# Side-chain replacements in a nanobody against DsrE

The target is the sulfur reduction protein DsrE, from the Terrabacteria group.

Target sequence: MDSQRVKIAFLIITDDVQRATPGLVMATRLKVNRGADVRVLFFGPGVKLASSGAIDEQLTAMREAGLVPTACTANADQYGVRAEIDSRPIERLAAGAEVAAYATEGYTVLSF

Starting nanobody, numbered sequentially along the chain: EVQLVESGGGVVQPGGSLRLSCAASGFTLSDYYMYWYRQAAGIERELIASITPSGVTLYVDSVKGRFTISRDNSENTMYLQMNSLRAEDTGLYYCARKPLPKRRGRLAKPYWGQGTLVTVSS

Folding the sequences together gives this model.
């Protein structure tokens, strides 16, 4: 394990684009400028934000940086936005397993 | 040709209400992601509300509970009902159609309306 490599997970829970955008920009910059091991997970209301089109510029920037965010399948179903999430460069998964992996793999978790 | 025409702006006292309209032509409004933006003097346009083709709505925190986005598909028109208006809501209000999402490739340019001016002052 590379003990000097930064490992940060960004949990995007908010549905407010103004609150989410600084976190998404920081996630992209850490990946590109610091070589960090970055994860981005949308869950709860953050899945609605990710499906809305409001952050598509940030999703495009993440894709270009080689950072593929994830989104909770159960929340996508809850909000009726599975198709919207699937049309975007986002991978759906079970959020509980993903968060547990962050803990066991030593990610610092930041919530937005 | 694609057109978006905003109307309904005006001068209103704090605490008042306005309803903005965005009439669309050249496309079916309900097939697209549609947005309301506002621009105060000297500031970049900011997103304030959106509605998806499936009807899911989203608001920035500063307008939640005061503004409501809606659409009337038979009129091909989107609306923004603005209640409890404040001085900081003053600005030029635009509707926008943003490109449909793609997993790959560049985002196409959005289509913008001309804007309608809202002034909240006593």
């Amino acid at each position: 394990m590379d003990s000097q490599r930064v490992k940060i997970a960004f949990l995007i829970i908010t549905d407010d684009v103004q609150r989410a955008t600084p976190g998404l920009v920081m996630a992209t910059r850490l990946k590109v400028n610091r070589g960090a091991d970055v994860r981005v997970l949308f869950f709860g209301p953050g899945v609605k934000l990710a499906s809305s089109g409001a952050i598509d510029e940030q999703l495009t920037a993440m894709r270009e940086a080689g950072l593929v965010p994830t989104a909770c399948t159960a929340n996508a179903d809850q909000y009726g936005v599975r198709a919207e999430i699937d049309s975007r460069p986002i991978e759906r998964l079970a959020a509980g397993a993903e968060v547990a992996a962050y803990a066991t793999e030593g990610y610092t978790v930041l919530s937005f | 040709e694609v057109q978006l025409v905003e109307s309904g702006g005006g001068v209103v006292q704090p605490g008042g209400s306005l309803r903005l309209s965005c009439a669309a032509s050249g496309f079916t409004l309900s097939d697209y992601y549609m947005y309301w933006y506002r621009q105060a003097a000297g500031i970049e346009r900011e997103l304030i509300a959106s509605i998806t083709p499936s009807g899911v709505t989203l608001y920035v925190d500063s307008v939640k509970g005061r503004f409501t986005i809606s659409r009337d598909n038979s009129e091909n028109t989107m609306y923004l009902q603005m209640n409890s208006l404040r001085a900081e809501d003053t600005g030029l209000y635009y509707c926008a159609r943003k490109p449909l999402p793609k997993r790959r490739g560049r985002l196409a340019k959005p289509y913008w309306g001309q804007g309608t001016l809202v002034t909240v002052s006593s």

Every structure and binding outcome here is computed, not measured.

## Design 1: Pro101 to Gln

Pro101, in the binder's CDR3 loop, rests against target Arg88. The predicted verdict on this replacement is an improved binder.

Gln101 packs against target Asp56 instead, while binder Leu100 and Arg103 gain contacts with target Ser87. Removing proline's rigid ring may let the loop settle more comfortably. Gln101 is carried forward.

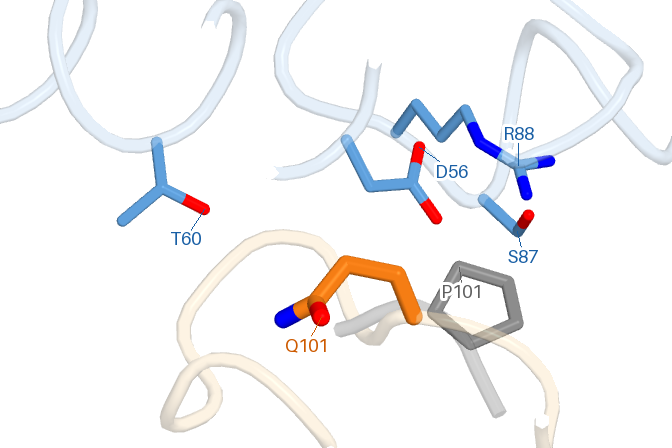
Pro101 to Gln, with the old side chain in gray, the new one in orange, and target Asp56, Thr60, Ser87 and Arg88 in blue. The close-ups each come from a single predicted structure, whose polar contacts are dashed; the text counts only contacts that most of the models share.

## Design 2: Ser54 to Lys, Lys98 to Tyr, Arg103 to Tyr, Gly105 to Tyr

Binder Ser54, Lys98 and Gly105 hydrogen-bond to target Glu84, Gly53 and Arg63, respectively, and Arg103 bonds to the target backbone around Arg88. Compared with the best design so far, the predicted outcome is a large loss.

No reliable pose emerges, so the blame cannot be divided among the replacements. None is kept.

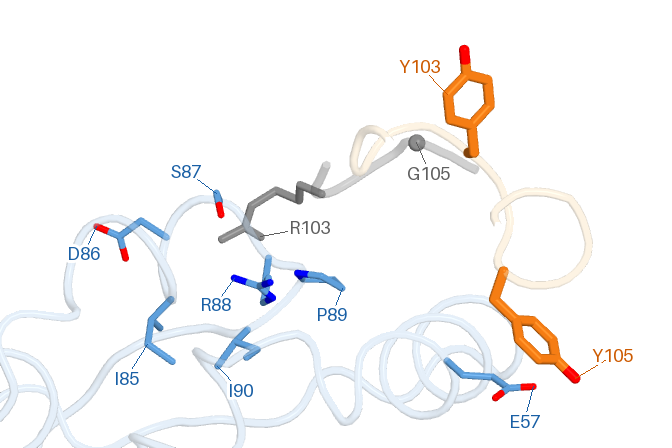
Arg103 to Tyr and Gly105 to Tyr, overlaid on the earlier pose beside target Glu57 and Ile85 through Ile90.

## Design 3: Leu100 to Phe

Leu100 in CDR3 lies against target Ser87. The variant is predicted to perform far worse than the best design so far.

Phe100 touches target Glu84 as well as Ser87, while binder Leu58 loses target Lys48. These modest shifts do not explain so large a drop. Leucine stays.

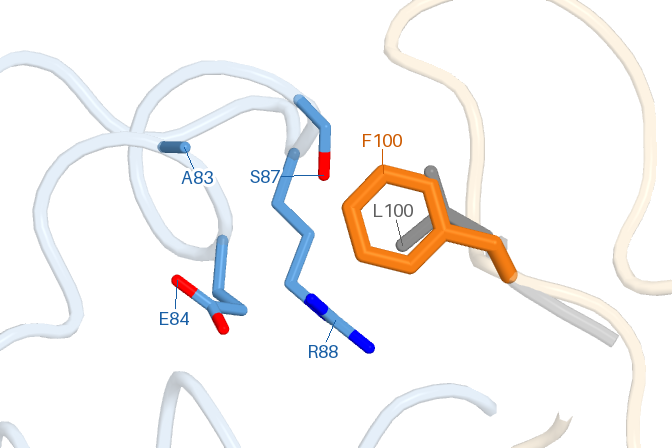
Leu100 to Phe, with target Ala83, Glu84, Ser87 and Arg88.

## Design 4: Tyr35 to His, Ser54 to Tyr, Lys102 to Asp, Gly105 to Asp

Binder Tyr35, Ser54 and Gly105 hydrogen-bond to target Ser52, Glu84 and Arg63, respectively, while Lys102 only grazes target Arg63 and Ser87. Predicted affinity declines steeply from the best design so far.

The binder cannot be placed with confidence. Disturbing hydrogen bonds across all its CDR loops may be responsible, and the set is dropped.

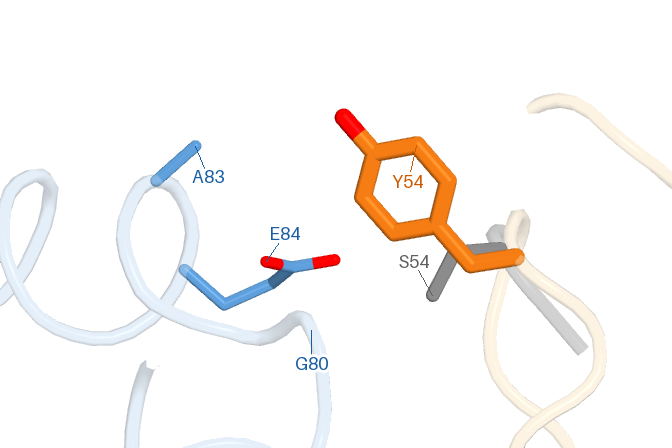
Ser54 to Tyr, overlaid on the earlier pose near target Gly80, Ala83 and Glu84.

## Design 5: Arg103 to His

Arg103 in CDR3 hydrogen-bonds to target Arg63 and the backbone of Asp86, Ser87, Arg88 and Ile90. It also lies along target Arg88 and Pro89 and forms a salt bridge with Glu91. With histidine here, modelled binding appears diminished.

His103 contacts only target Ser87 and Arg88. The shorter, mostly neutral ring probably cannot reproduce arginine's polar network. Arginine stays.

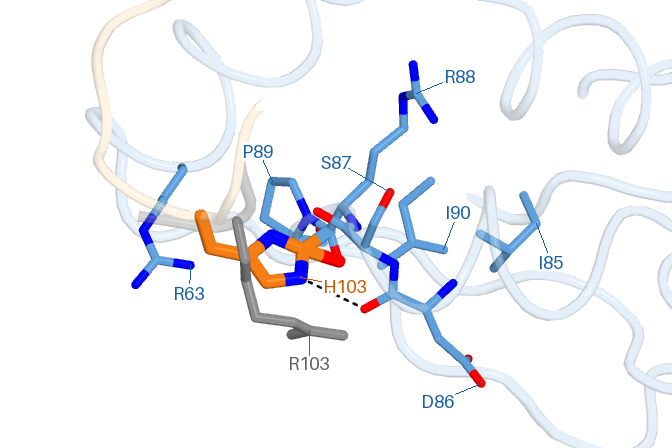
Arg103 to His, with target Arg63 and Ile85 through Ile90.

## Design 6: Leu58 to Ile

Leu58 in CDR2 nestles against target Asp15, Lys48, Leu49 and Ser52. This replacement is expected to leave the strength of the complex about the same.

Ile58 keeps those partners except Asp15, suggesting that a similarly sized hydrophobic side chain serves despite different branching. The best design so far retains leucine.

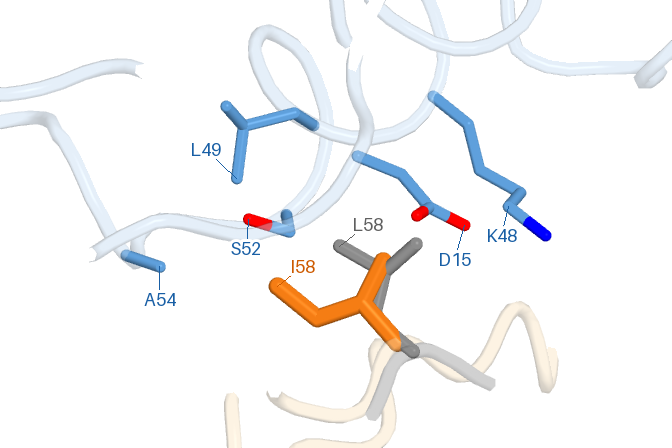
Leu58 to Ile, with target Asp15, Lys48, Leu49 and Ser52.

## Design 7: Leu107 to Arg

Leu107 in CDR3 packs against target Asp56 and Glu57. The computed verdict is a severely impaired binder.

Arg107 finds no stable partner, although those acidic residues might seem to invite a positive charge. Opposite charges need suitable geometry to pair, and arginine may be too long here. It is not kept.

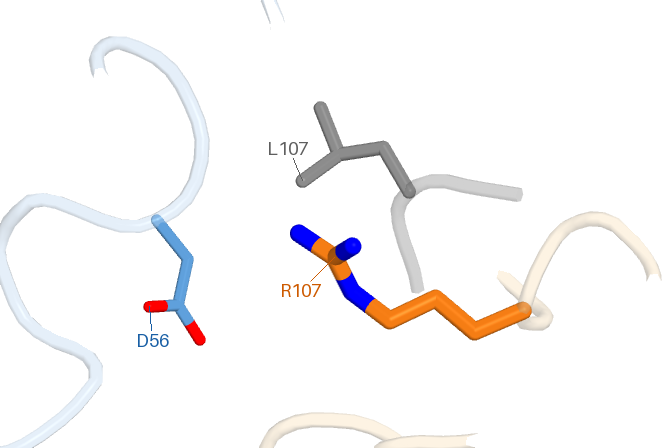
Leu107 to Arg near target Asp56, with the old binder overlaid on the new pose.

## Design 8: Arg103 to Tyr

Binder Arg103 ties CDR3 to target Arg63 and the stretch from Asp86 to Glu91. Relative to the best design so far, the modelled outcome is a heavy loss.

Tyr103 makes no lasting contact, and binder Leu47, Leu100 and Gly105 also lose interactions. Tyrosine apparently gives up arginine's bonds without finding packing to compensate. The replacement is dropped.

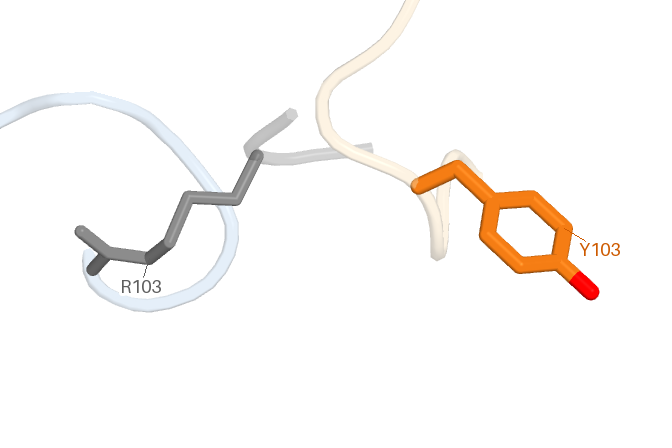
Arg103 to Tyr, with the old binder overlaid on the new pose and no target residue close enough to draw.

## Design 9: Tyr35 to Gln, Tyr59 to Phe, Lys98 to Gly, Arg104 to Ser

Binder Tyr35 and Lys98 hydrogen-bond to the target backbone at Ser52 and Gly53. Binder Tyr59 only brushes target Asp15 and Asp16, as Arg104 does target Arg63. In the prediction, this variant fares far worse than the best design so far.

Its pose is uncertain. Losing the backbone bonds is a plausible cause, though no replacement is tested separately. None is retained.

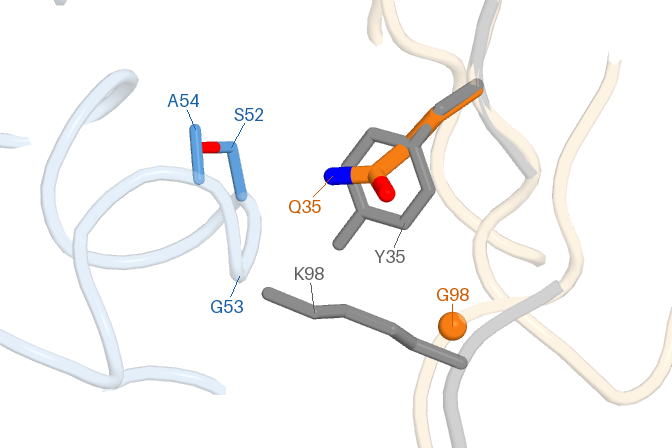
Tyr35 to Gln and Lys98 to Gly, overlaid on the earlier pose beside target Ser52, Gly53 and Ala54.

## Design 10: Tyr33 to Leu

Tyr33 in CDR1 sits against target Ser52 and hydrogen-bonds to target Arg88. Computed affinity falls sharply below that of the best design so far.

Leu33 preserves the packing but has no hydroxyl to bond with, and binder Ser54 loses its bond to target Glu84. A new salt bridge from binder Lys98 to target Asp56 does not compensate. Hydrophobic contact alone seems insufficient, and tyrosine stays.

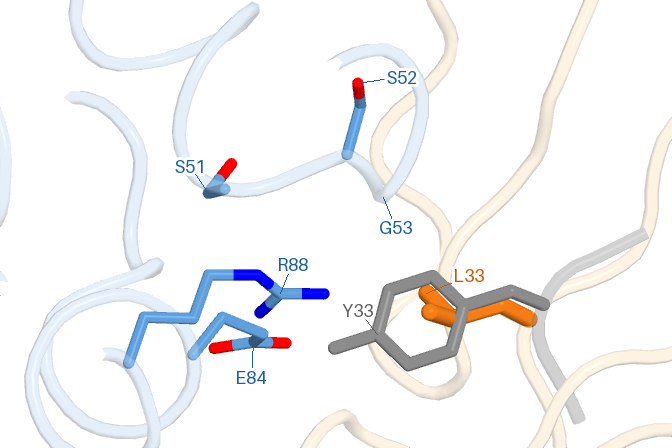
Tyr33 to Leu, with target Ser52, Glu84 and Arg88.

## Design 11: Gly105 to Arg

The backbone of Gly105 in CDR3 hydrogen-bonds to target Arg63. With this replacement, predicted binding appears greatly diminished.

Arg105 holds no steady contact, and binder Lys98 loses its bond to target Gly53. The loop may need glycine's flexibility, or target Arg63 may repel the added charge. Glycine stays.

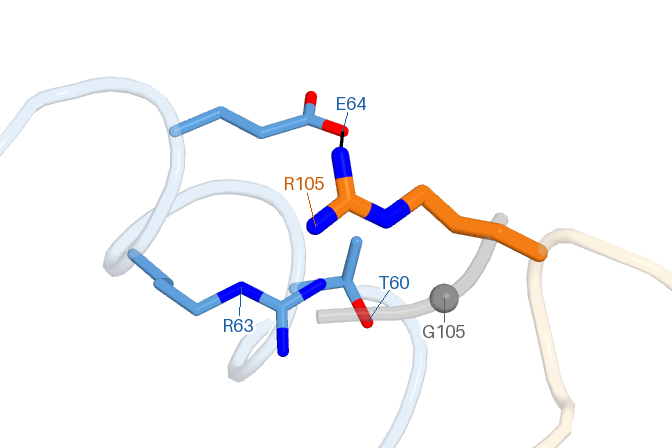
Gly105 to Arg near target Thr60, Arg63 and Glu64, with the old binder overlaid on the new pose.

## Design 12: Leu58 to Ser

Binder Leu58 covers the target patch formed by Asp15, Lys48, Leu49 and Ser52. Serine is expected to weaken the complex greatly.

There is no trustworthy pose to inspect. Since isoleucine is tolerated, the likely problem is that small, polar serine lacks the necessary hydrophobic bulk. Leucine remains.

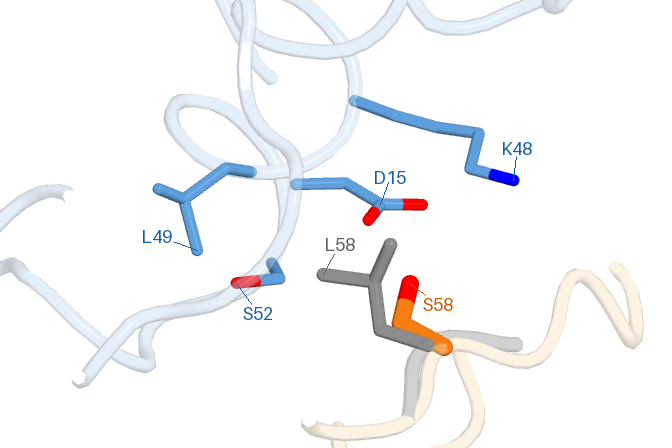
Leu58 to Ser, overlaid on the earlier pose with target Asp15, Lys48, Leu49 and Ser52.

## Design 13: Leu100 to Ala, Gln101 to Leu, Lys102 to Thr, Arg103 to His

In CDR3, Leu100 touches target Ser87, Gln101 touches target Asp56, Lys102 skims target Arg63 and Ser87, and Arg103 holds its polar network. The predicted verdict is a roughly equivalent binder.

Ala100 makes little contact, but Leu101 packs against target Asp56, Leu59 and Pro89. The Thr102 backbone bonds to target Arg63, and His103 lies along target Ser87 through Pro89. Histidine alone is unfavorable, so its new neighbors probably offset the cost. The set is not carried forward.

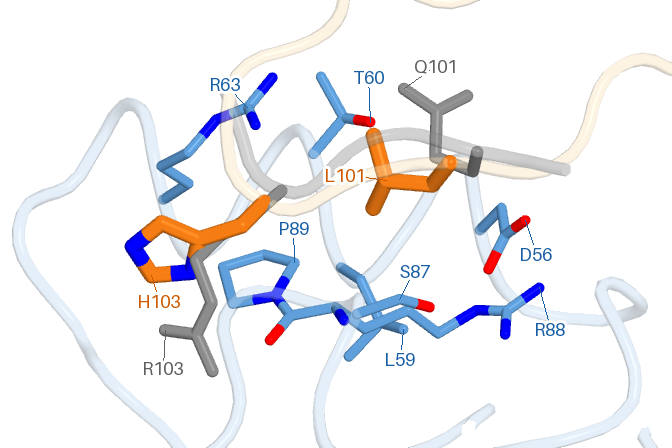
Arg103 to His and Gln101 to Leu, with target Asp56, Leu59, Arg63 and Ser87 through Pro89.

## Design 14: Pro110 to Leu

Pro110, near the end of CDR3, has no persistent contact with the target. Compared with the best design so far, the predicted outcome is a gain.

Leu110 has no such contact either. However, binder Lys98 gains a salt bridge to target Asp56 and Gln101 engages target Ser87 and Arg88, while binder Tyr35 and Leu100 lose some packing. The effect is probably indirect, through the shape of the loop. Leu110 is carried forward with Gln101.

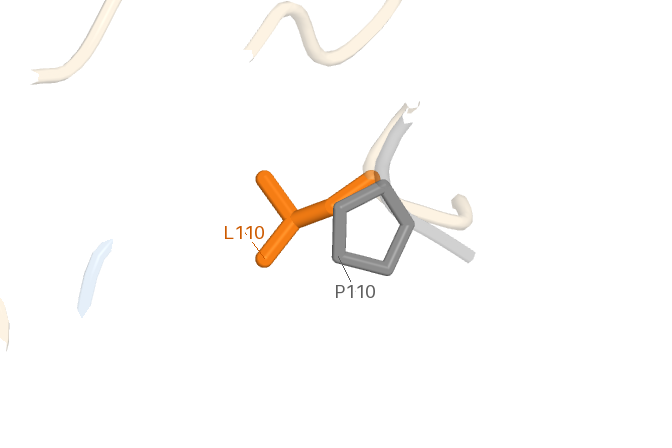
Pro110 to Leu, with no target residue close enough to draw.

## Design 15: Thr57 to Asp, Leu100 to Phe, Arg103 to Trp, Leu107 to Ala

Thr57 in CDR2 grazes target Lys48, and binder Leu100 now has no regular partner. Binder Arg103 bonds to target Arg63, Glu91 and the backbone around Ser87, while Leu107 touches target Asp56 and Glu57. The variant is predicted to perform better than the best design so far.

Trp103 spreads across target Asp56, Leu59, Thr60, Arg88 and Pro89. Ala107 keeps leucine's partners and adds a backbone bond to target Thr60, Phe100 meets target Ala83 and Glu84, and Asp57 remains peripheral. Phe100 is strongly unfavorable in design 3, so its effect may depend on its neighbors or be outweighed by them. The whole set is carried forward.

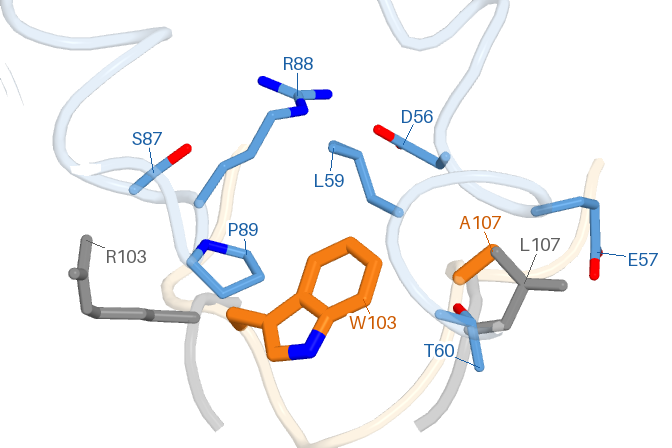
Arg103 to Trp and Leu107 to Ala, with target Asp56, Glu57, Leu59, Thr60 and Ser87 through Pro89.

## Design 16: Tyr33 to His

Binder Tyr33 now packs against target Ser52, Glu84 and Arg88, still hydrogen-bonding to Arg88. Predicted affinity shows a large decline from the best design so far.

His33 bonds to target Ser52 and Arg88 but packs only against Ser52. Taken with the leucine variant, this suggests that the site needs both tyrosine's larger ring and its polar tip. Tyrosine stays.

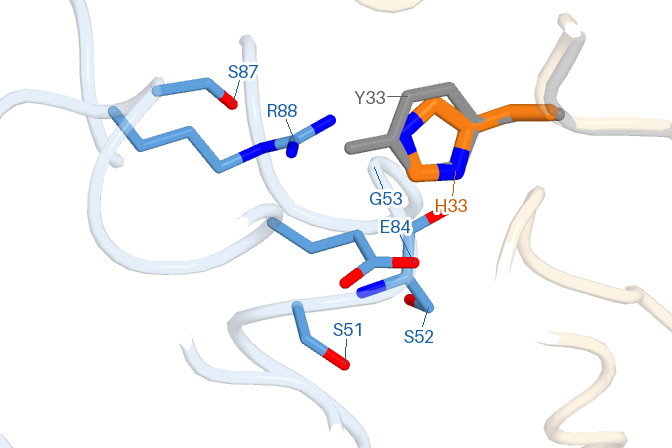
Tyr33 to His, with target Ser52, Glu84, Ser87 and Arg88.

## Design 17: Tyr33 to Thr, Tyr35 to Phe, Leu58 to Lys, Phe100 to Pro

Both binder tyrosines engage target Ser52, Leu58 covers the patch around target Leu49, and Phe100 touches target Ala83 and Glu84. With these replacements, computed binding appears much diminished.

No dependable pose results. Earlier variants show that binder positions 33 and 58 are sensitive, but the individual effects here are unknown. The set is dropped.

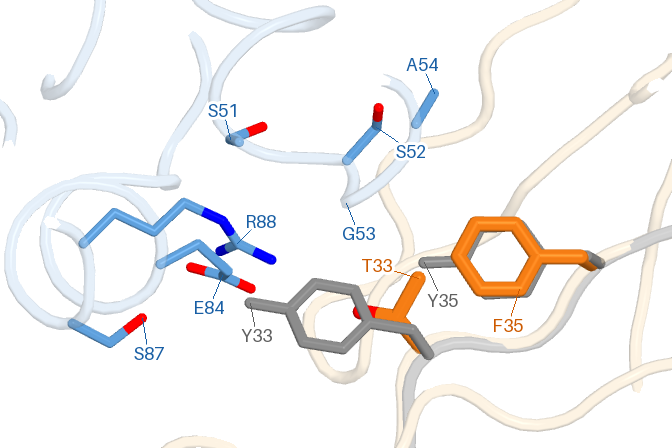
Tyr33 to Thr and Tyr35 to Phe, overlaid on the earlier pose near target Ser52, Gly53, Glu84 and Arg88.

## Design 18: Trp103 to Arg

Binder Trp103 spans from the target helix bearing Asp56, Leu59 and Thr60 to target Arg88 and Pro89. Restoring arginine is expected to weaken the complex.

Arg103 recovers its bonds to the target backbone but lacks tryptophan's packing against that helix, and binder Thr52 loses target Glu84. This comparison isolates a benefit from tryptophan, probably the surface its broad ring buries. Trp103 stays.

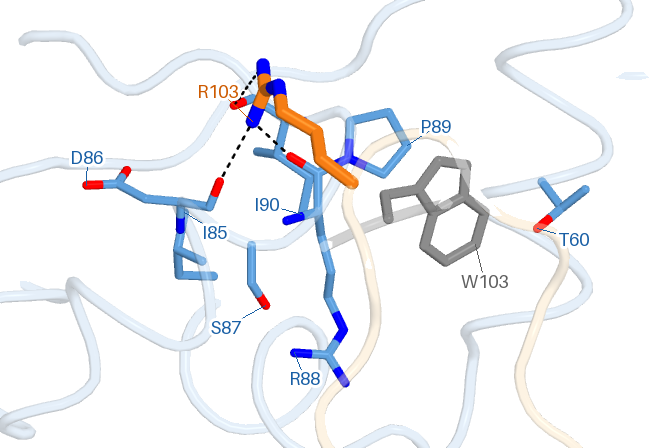
Trp103 to Arg, with target Thr60 and Ile85 through Ile90.

## Design 19: Trp103 to Lys

Besides its ring packing, binder Trp103 shares a backbone hydrogen bond with target Ser87. The lysine variant is predicted to perform far worse than the best design so far.

Lys103 keeps that bond and lies along target Ser87 through Pro89, but misses target Asp56, Leu59 and Thr60. It seems to offer neither tryptophan's breadth nor arginine's hydrogen-bonding network. Trp103 is retained.

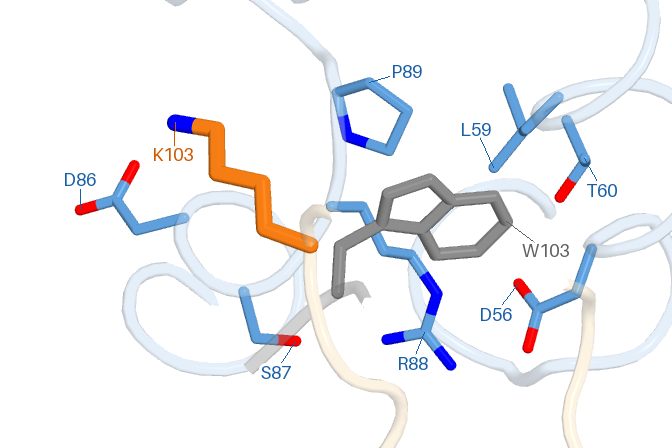
Trp103 to Lys, with target Asp56, Leu59, Thr60 and Asp86 through Pro89.

## What the predictions favor against DsrE

The overall best is design 15, predicted to bind far better than the start. It carries Thr57 to Asp, Leu100 to Phe, Pro101 to Gln, Arg103 to Trp, Leu107 to Ala and Pro110 to Leu.

Final sequence: EVQLVESGGGVVQPGGSLRLSCAASGFTLSDYYMYWYRQAAGIERELIASITPSGVDLYVDSVKGRFTISRDNSENTMYLQMNSLRAEDTGLYYCARKPFQKWRGRAAKLYWGQGTLVTVSS

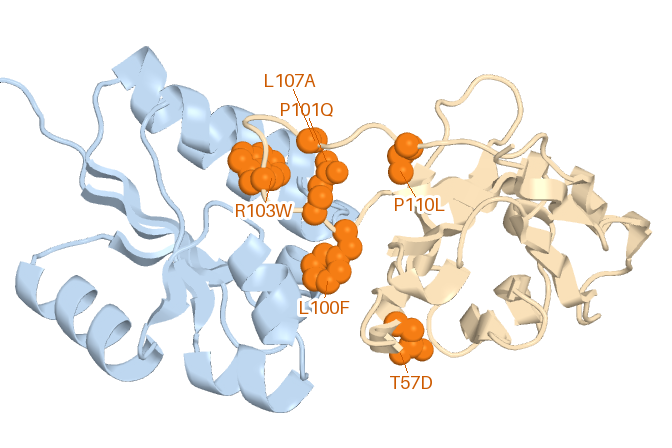
The whole final complex, with the target pale blue, the binder pale orange, and side chains that differ from the start as orange spheres.

The predictions favor tyrosine at binder position 33, combining packing with a bond to target Arg88, and leucine or isoleucine at 58, against target Lys48 and Leu49. At binder position 103 they favor tryptophan, reaching from target Leu59 to Pro89. They also prefer Gln101 and Leu110 to prolines in CDR3, perhaps for the loop shape these allow.

Polar contacts support this packing in the model, although their separate contributions are untested. Binder Tyr35 bonds to target Ser52, binder Thr52 and Ser54 to target Glu84, and binder Lys98 to target Gly53 and Asp56. The binder's framework adds Glu46, Asp61 and Lys64 against the target stretch from Asp15 to Arg19.

On the binder, the predictions disfavor smaller side chains at 33, serine at 58, tyrosine or lysine at 103, and arginine at 105 or 107. His103 and Phe100 are unfavorable alone and are tolerated only alongside other replacements, so each is best judged together with the rest of its loop.